# Refining a nanobody against a ParB/Sulfiredoxin domain protein

The target is a ParB/Sulfiredoxin domain-containing protein from Burkholderiales, possibly a single domain of it: MREERLDPLLVQLVAQGATLEESHRDGRRYTLIAGHQRLPISAVLGVKLEREGHIRPLCRLSSKTLWVASN

The starting binder is a nanobody: QVQLVESGGGLVQAGGSLRLSCAASGSIFNVPFTGWYRQAPGKQRELVAAIFQDGSTSYADSVKGRFTLSRDNAKNTVYLQMNSLKPEDTAVYYCNVYKGREYWGQGTQVTVSS

This is the structural model for those sequences.
Amino acid sequence: MREERLDPLLVQLVAQGATLEESHRDGRRYTLIAGHQRLPISAVLGVKLEREGHIRPLCRLSSKTLWVASN
Amino acid sequence: QVQLVESGGGLVQAGGSLRLSCAASGSIFNVPFTGWYRQAPGKQRELVAAIFQDGSTSYADSVKGRFTLSRDNAKNTVYLQMNSLKPEDTAVYYCNVYKGREYWGQGTQVTVSS
Repeated sequence: MREERLDPLLVQLVAQGATLEESHRDGRRYTLIAGHQRLPISAVLGVKLEREGHIRPLCRLSSKTLWVASN
Repeated sequence: QVQLVESGGGLVQAGGSLRLSCAASGSIFNVPFTGWYRQAPGKQRELVAAIFQDGSTSYADSVKGRFTLSRDNAKNTVYLQMNSLKPEDTAVYYCNVYKGREYWGQGTQVTVSS
């Protein structure tokens, strides 16, 4: 099976200040926050952003984690 | 660019209340994260309360039911109402906003005497 690849645009948006909300309430969902826009992101892409070192946790709470650019 | 100024700290007896304010120099409407952290001497800084981009709030277990975070968007100000204070709440409290990067206030001291 081919592994899902990170879109270079997604990586660039995060590097430019977009953030990811990880919610555990609705079956572990990721939402990209870019300015006023909220876009759902697959859990596979969210985990891959973390594994490849693009995001770090800004905060971790029981129902939610907010992720920001590593650097 | 955001500057943050905390106020409302002080000395209070256990069981008492304080209200902290964090005034921002620019809009904090729709930012992904606004929160209060605290740091006691010799301890790591810890997140106490947060408000997220959608307006939802979250609290550390140690303060749930005692602390309430609120936001006044017209004044660009975030408040932390602290009730039923305990000596273990003694710390410097910091306001933190994420808007492209992290912005921090200078902190306000809260001291709870037994």

Residues are numbered sequentially along each chain, without an antibody numbering scheme. All structures and verdicts here come from computation, and no affinity has been measured.

The site is mostly strands and loops. The target's strands present hydrophobic L58, C59, L61, L66 and V68, along with T19, I33 and charged E21, R38 and K64. Its loops contribute G17, G35, H36, S62 and S63. The nanobody meets this surface with all three CDR loops and framework residue L47. Each design is built from the current lead and compared with it.

## 1. S58E and G100Y

The binder's S58, in CDR2, rests against target L61, while G100 in CDR3 only grazes target G17. Mutating both is computed to be highly favorable, and this design becomes the lead.

E58 keeps the L61 contact and adds hydrogen bonds to target S62 and S63, including the S63 backbone. Y100 lies against target G17, although binder N30 loses its hold on target H36. A longer carboxylate side chain plausibly suits the serine loop, and a flat ring can cover exposed glycine, but their contributions cannot be separated.

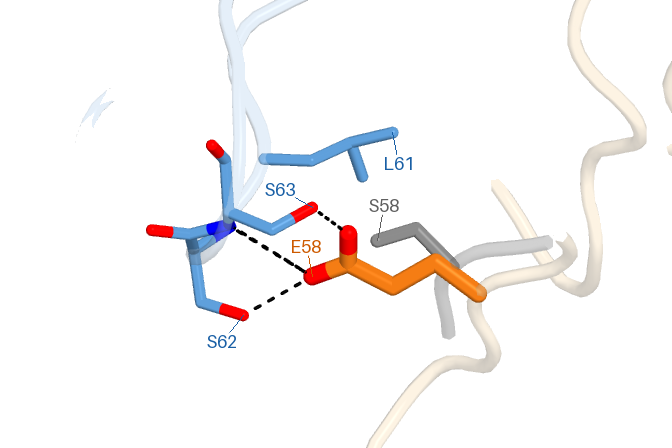
S58E beside target L61, S62 and S63, with the old side chain gray, the new one orange and target residues blue. Dashes in these pictures mark polar contacts in a single prediction; the discussion ignores those that don't recur across predictions.

## 2. P32S and Y98E

In CDR1, P32 touches target T19 and I33. In CDR3, Y98 covers target T19, L58 and V68 and hydrogen-bonds to the G17 backbone. The pair is predicted to be severely damaging, so the lead stays.

No reliable binding arrangement emerges. Placing a charge on a largely nonpolar patch is a likely cost, though the serine may contribute.

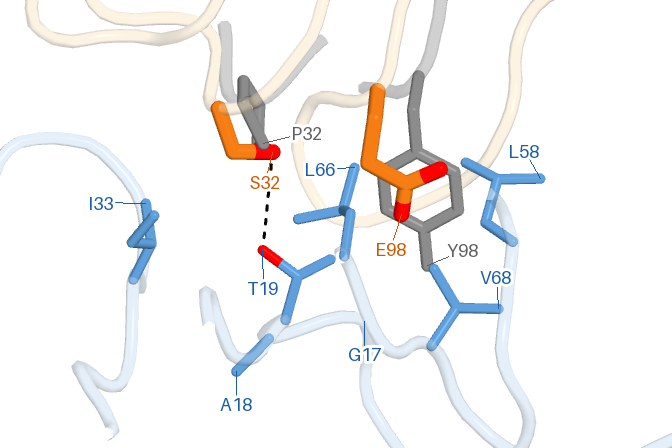
Y98E and P32S near target T19, I33, L58 and V68.

## 3. N30Q and Y98I

CDR1's N30 now only brushes target G35 and H36, while Y98 spans target G17, T19, L58 and V68. This variant is expected to be a much weaker binder and is dropped.

Q30 gains a hydrogen bond to target H36. I98 retains target L58 and V68 but loses T19 and G17, and binder E102 leaves target L58. Hydrophobicity alone may not replace tyrosine's reach.

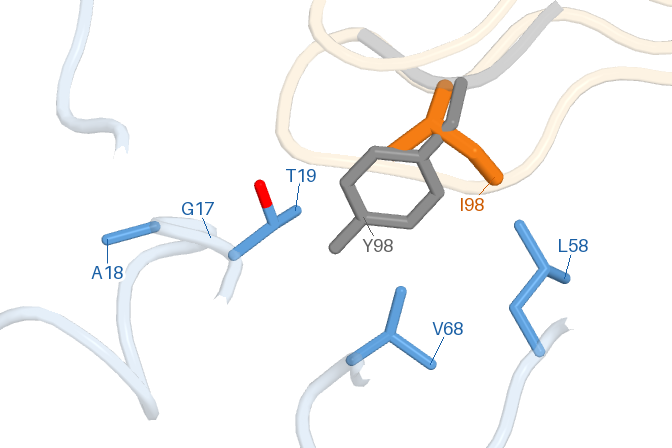
Y98I with target G17, T19, L58 and V68.

## 4. F29Q and E58L

F29 in CDR1 makes marginal contact with target H36, and E58 bonds to the target's serine loop. Replacing them is expected to hurt badly, and neither mutation is kept.

The complex cannot be modelled with confidence. Leucine's side chain cannot form glutamate's hydrogen bonds, which may explain the loss.

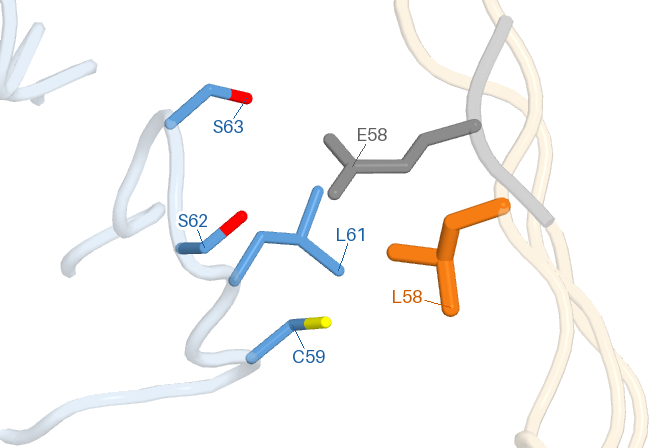
E58L next to target L61, S62 and S63.

## 5. F52W and Q53H

In CDR2, F52 lies against target L61 and K64. Q53 contacts target I33 and hydrogen-bonds to R38. The combination is predicted to be advantageous and becomes the current lead.

W52 also reaches target C59, while H53 preserves glutamine's contacts. Nearby, binder D54 forms a salt bridge with target K64 and no longer sits close to the like-charged E21, although binder S56 loses its bond to K64. The larger ring may fill this surface better, but credit belongs to the pair.

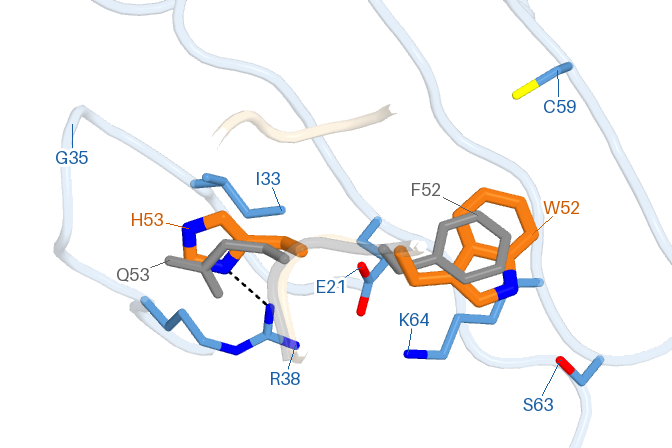
F52W and Q53H among target I33, R38, C59 and K64.

## 6. E58L and E102M

E58 now bonds to both side chains and backbones of target S62 and S63. CDR3's E102 leans on target L58. Making both hydrophobic is computed to be strongly unfavorable, leaving the lead unchanged.

No dependable pose is found. E58L has now appeared in two unfavorable pairs, which strengthens the inference that the serine loop needs a polar partner.

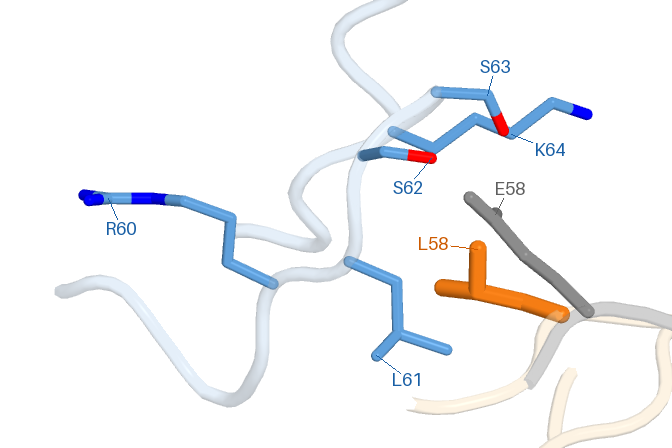
E58L, laid onto the earlier design's pose, near target L61, S62 and S63.

## 7. F33N and Y98R

CDR1's F33 sits against target C59 and L66, and Y98 against target T19, L58 and V68. These mutations are expected to hurt greatly and are discarded.

The modelled placement becomes uncertain. An amide and a charged group probably make poor substitutes for two rings on nonpolar surface.

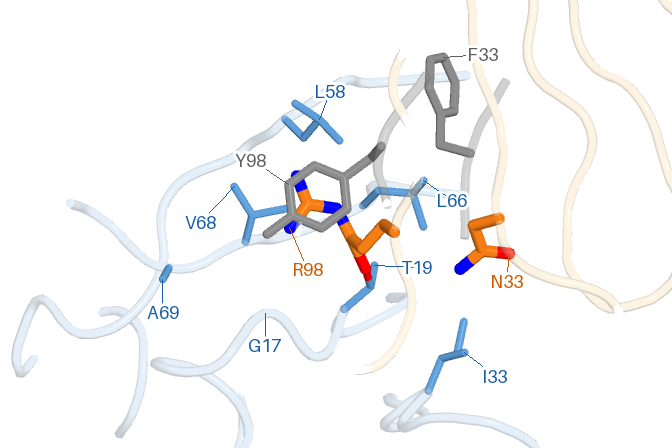
Y98R and F33N near target T19, L58, L66 and V68.

## 8. F33L and W52F

The binder's F33 and W52 both touch target C59, with F33 also reaching L66 and W52 reaching L61 and K64. Shrinking both is predicted to be very damaging, and the lead holds.

L33 touches only target L58. F52 loses target C59, as does binder L47, and several hydrogen bonds gained elsewhere evidently do not compensate. Since F52 served in earlier leads, F33L is the stronger suspect, though it is not tested alone.

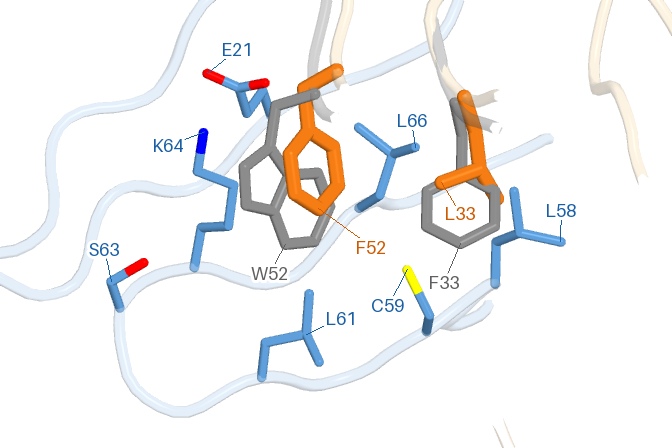
W52F and F33L around target L58, C59, L61 and L66.

## 9. A50L and W52Y

CDR2's A50 just reaches target L61, which W52 covers along with C59 and K64. The resulting design is expected to be a far weaker binder and is set aside.

It yields no trustworthy pose. Leucine may crowd a tight space, or tyrosine may fit less well than tryptophan.

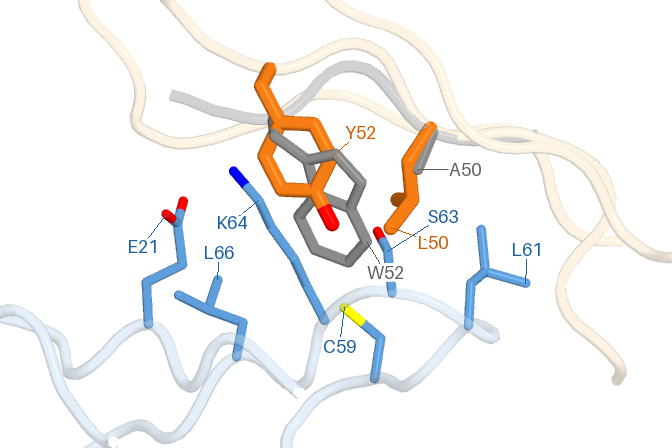
W52Y and A50L, laid onto the earlier design's pose, near target C59, L61 and K64.

## 10. F33M and E58V

F33 contacts target C59 and L66, while E58 engages target L61, S62 and S63. The calculation rates this pair as highly unfavorable, so neither carries forward.

With no well-defined complex, the reasons are tentative: methionine lacks the rigid ring, and valine lacks glutamate's length and polarity.

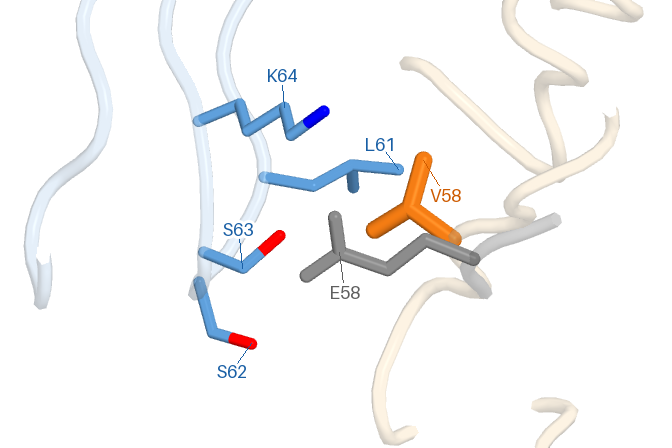
E58V, laid onto the earlier design's pose, beside target L61, S62 and S63.

## 11. N30H and P32A

N30 sits at the fringe of target G35, and P32 touches target T19 and I33. Together the mutations are expected to help, and the design takes over as lead.

H30 rests against target H36, A32 keeps T19 but loses I33, and binder H53 gains a hydrogen bond to the target's G35 backbone. The added ring contact may matter, and removing proline may let CDR1 settle differently.

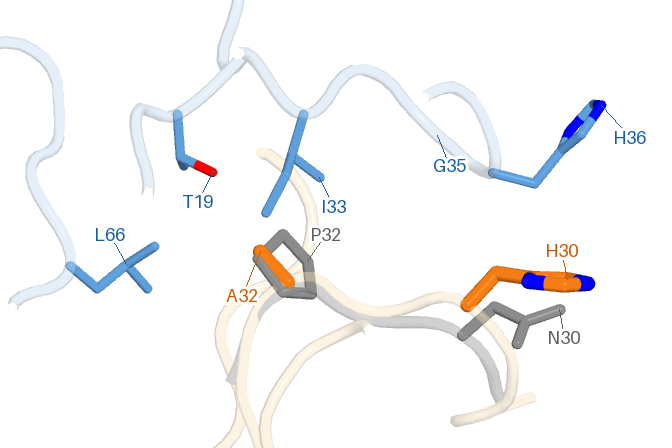
P32A and N30H near target T19, I33, G35 and H36.

## 12. W52Q and E58W

W52 covers target C59, L61 and K64, beside the bonds from E58 to target S62 and S63. This exchange is predicted to be severely damaging and is not adopted.

No convincing complex forms in the model. The design puts a polar group on the hydrophobic patch and a bulky ring at the polar loop, probably mismatching both.

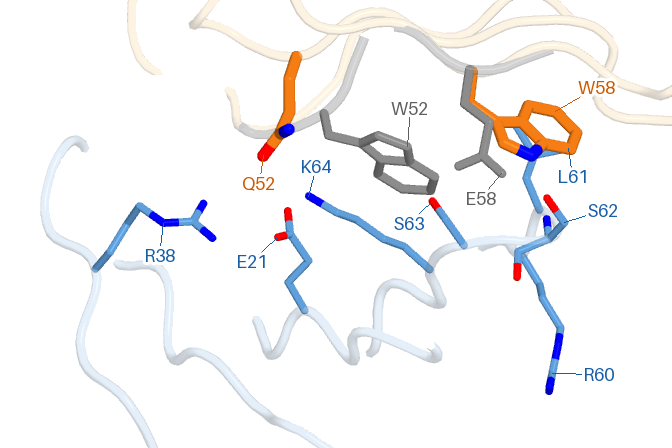
E58W and W52Q, laid onto the earlier design's pose, near target L61, S62, S63 and K64.

## 13. Y59R and Y100F

CDR2's Y59 makes only slight contact with target L61, and Y100 lies against target G17. Both changes together are predicted to be tolerated, with about the same outcome, so the current lead remains.

R59 is similarly peripheral, and F100 keeps the G17 contact. The tyrosine hydroxyl at position 100 appears dispensable in this design.

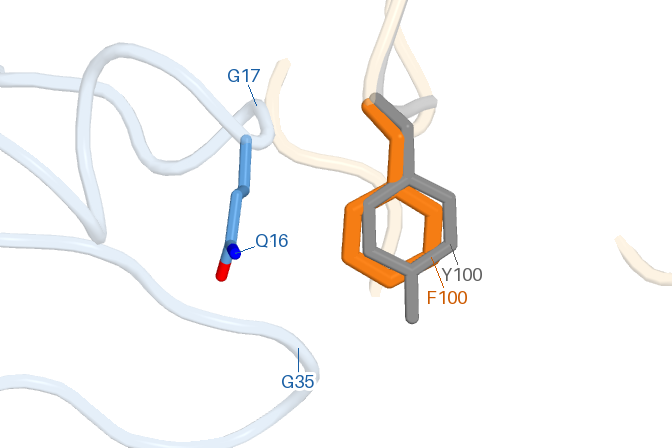
Y100F with target Q16, G17 and G35.

## 14. F29A and V31A

Neither F29 nor V31 in CDR1 touches the target consistently. Trimming both is computed to be favorable, giving a new lead.

The alanines make no steady contacts either, but binder A32 now reaches target L66, and Y100 hydrogen-bonds to the target's G35 backbone. The effect seems indirect, perhaps through a change in loop shape.

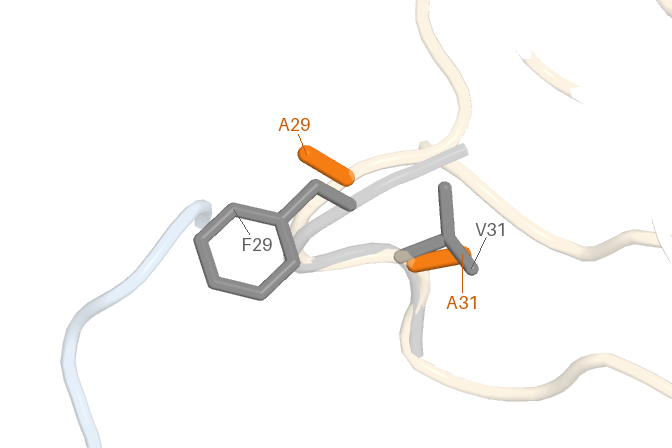
F29A and V31A, with no target residue close enough to be drawn.

## 15. W52D and Y98E

W52 covers target C59, L61 and K64, and Y98 covers target T19, L58 and V68. Two acidic replacements are expected to hurt heavily, and the lead stands.

The binding mode is left unresolved. Burying carboxylates against nonpolar surface is probably costly, even with target K64 nearby.

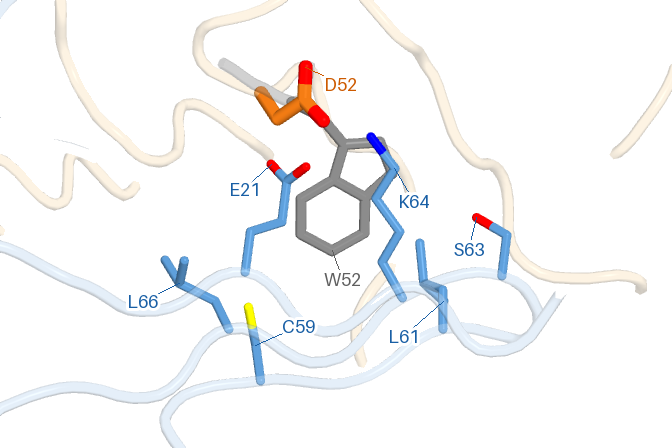
W52D, laid onto the earlier design's pose, near target E21, C59, L61 and K64.

## 16. W52L and E102D

W52 spans target C59, L61 and K64, while E102 touches target L58. The shorter side chains are computed to be strongly unfavorable and are not retained.

L52 loses target C59, D102 has no lasting contact, and binder L47 loses target C59 and L61. Each substitution preserves broad chemical character, so lost reach is the likely problem.

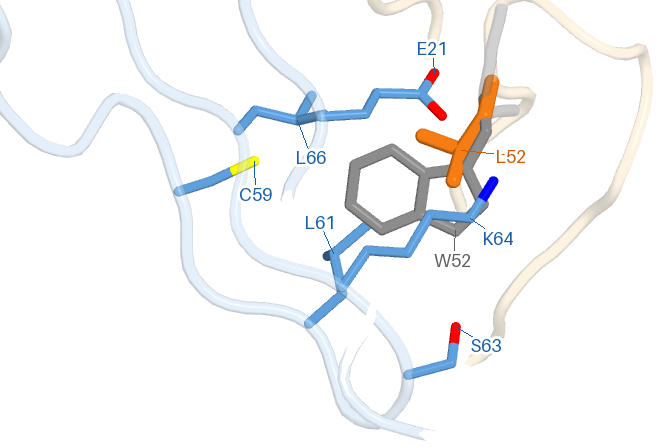
W52L near target C59, L61 and K64.

## What the predictions favor

Design 14 is the best overall, with a confidently modelled interface, and is expected to be a much stronger binder than the start. It carries F29A, N30H, V31A, P32A, F52W, Q53H, S58E and G100Y: QVQLVESGGGLVQAGGSLRLSCAASGSIAHAAFTGWYRQAPGKQRELVAAIWHDGSTEYADSVKGRFTLSRDNAKNTVYLQMNSLKPEDTAVYYCNVYKYREYWGQGTQVTVSS

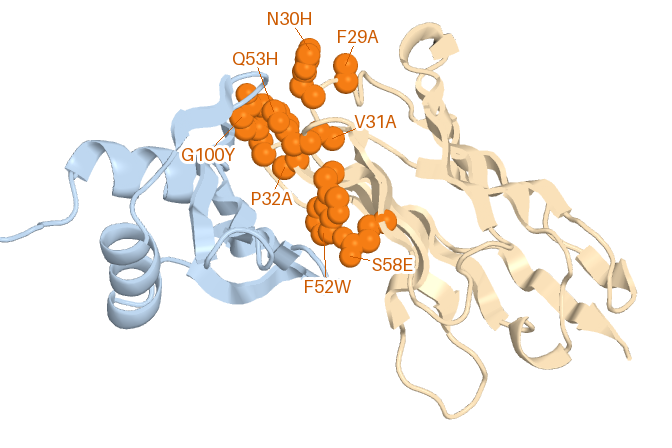
The final complex, with the target pale blue, the binder pale orange and side chains that differ from the start as orange spheres.

Because mutations came in pairs, preferences at single positions are inferences. The predictions favor an aromatic core on the binder: F33 over target C59 and L66, W52 over C59, L61 and K64, and Y98 over T19, L58 and V68, supported by framework L47.

Around that core, they favor glutamate at binder position 58 for target S62 and S63, D54 opposite target K64, and H53 bonding to target R38 and G35. An aromatic ring at binder position 100 suits target G17, and H30 suits target H36. Alanines fit at binder positions 29, 31 and 32.

The predictions argue against shrinking or charging the core aromatics and against hydrophobic residues facing the serine loop. More tentatively, avoid enlarging binder A50 or replacing E102.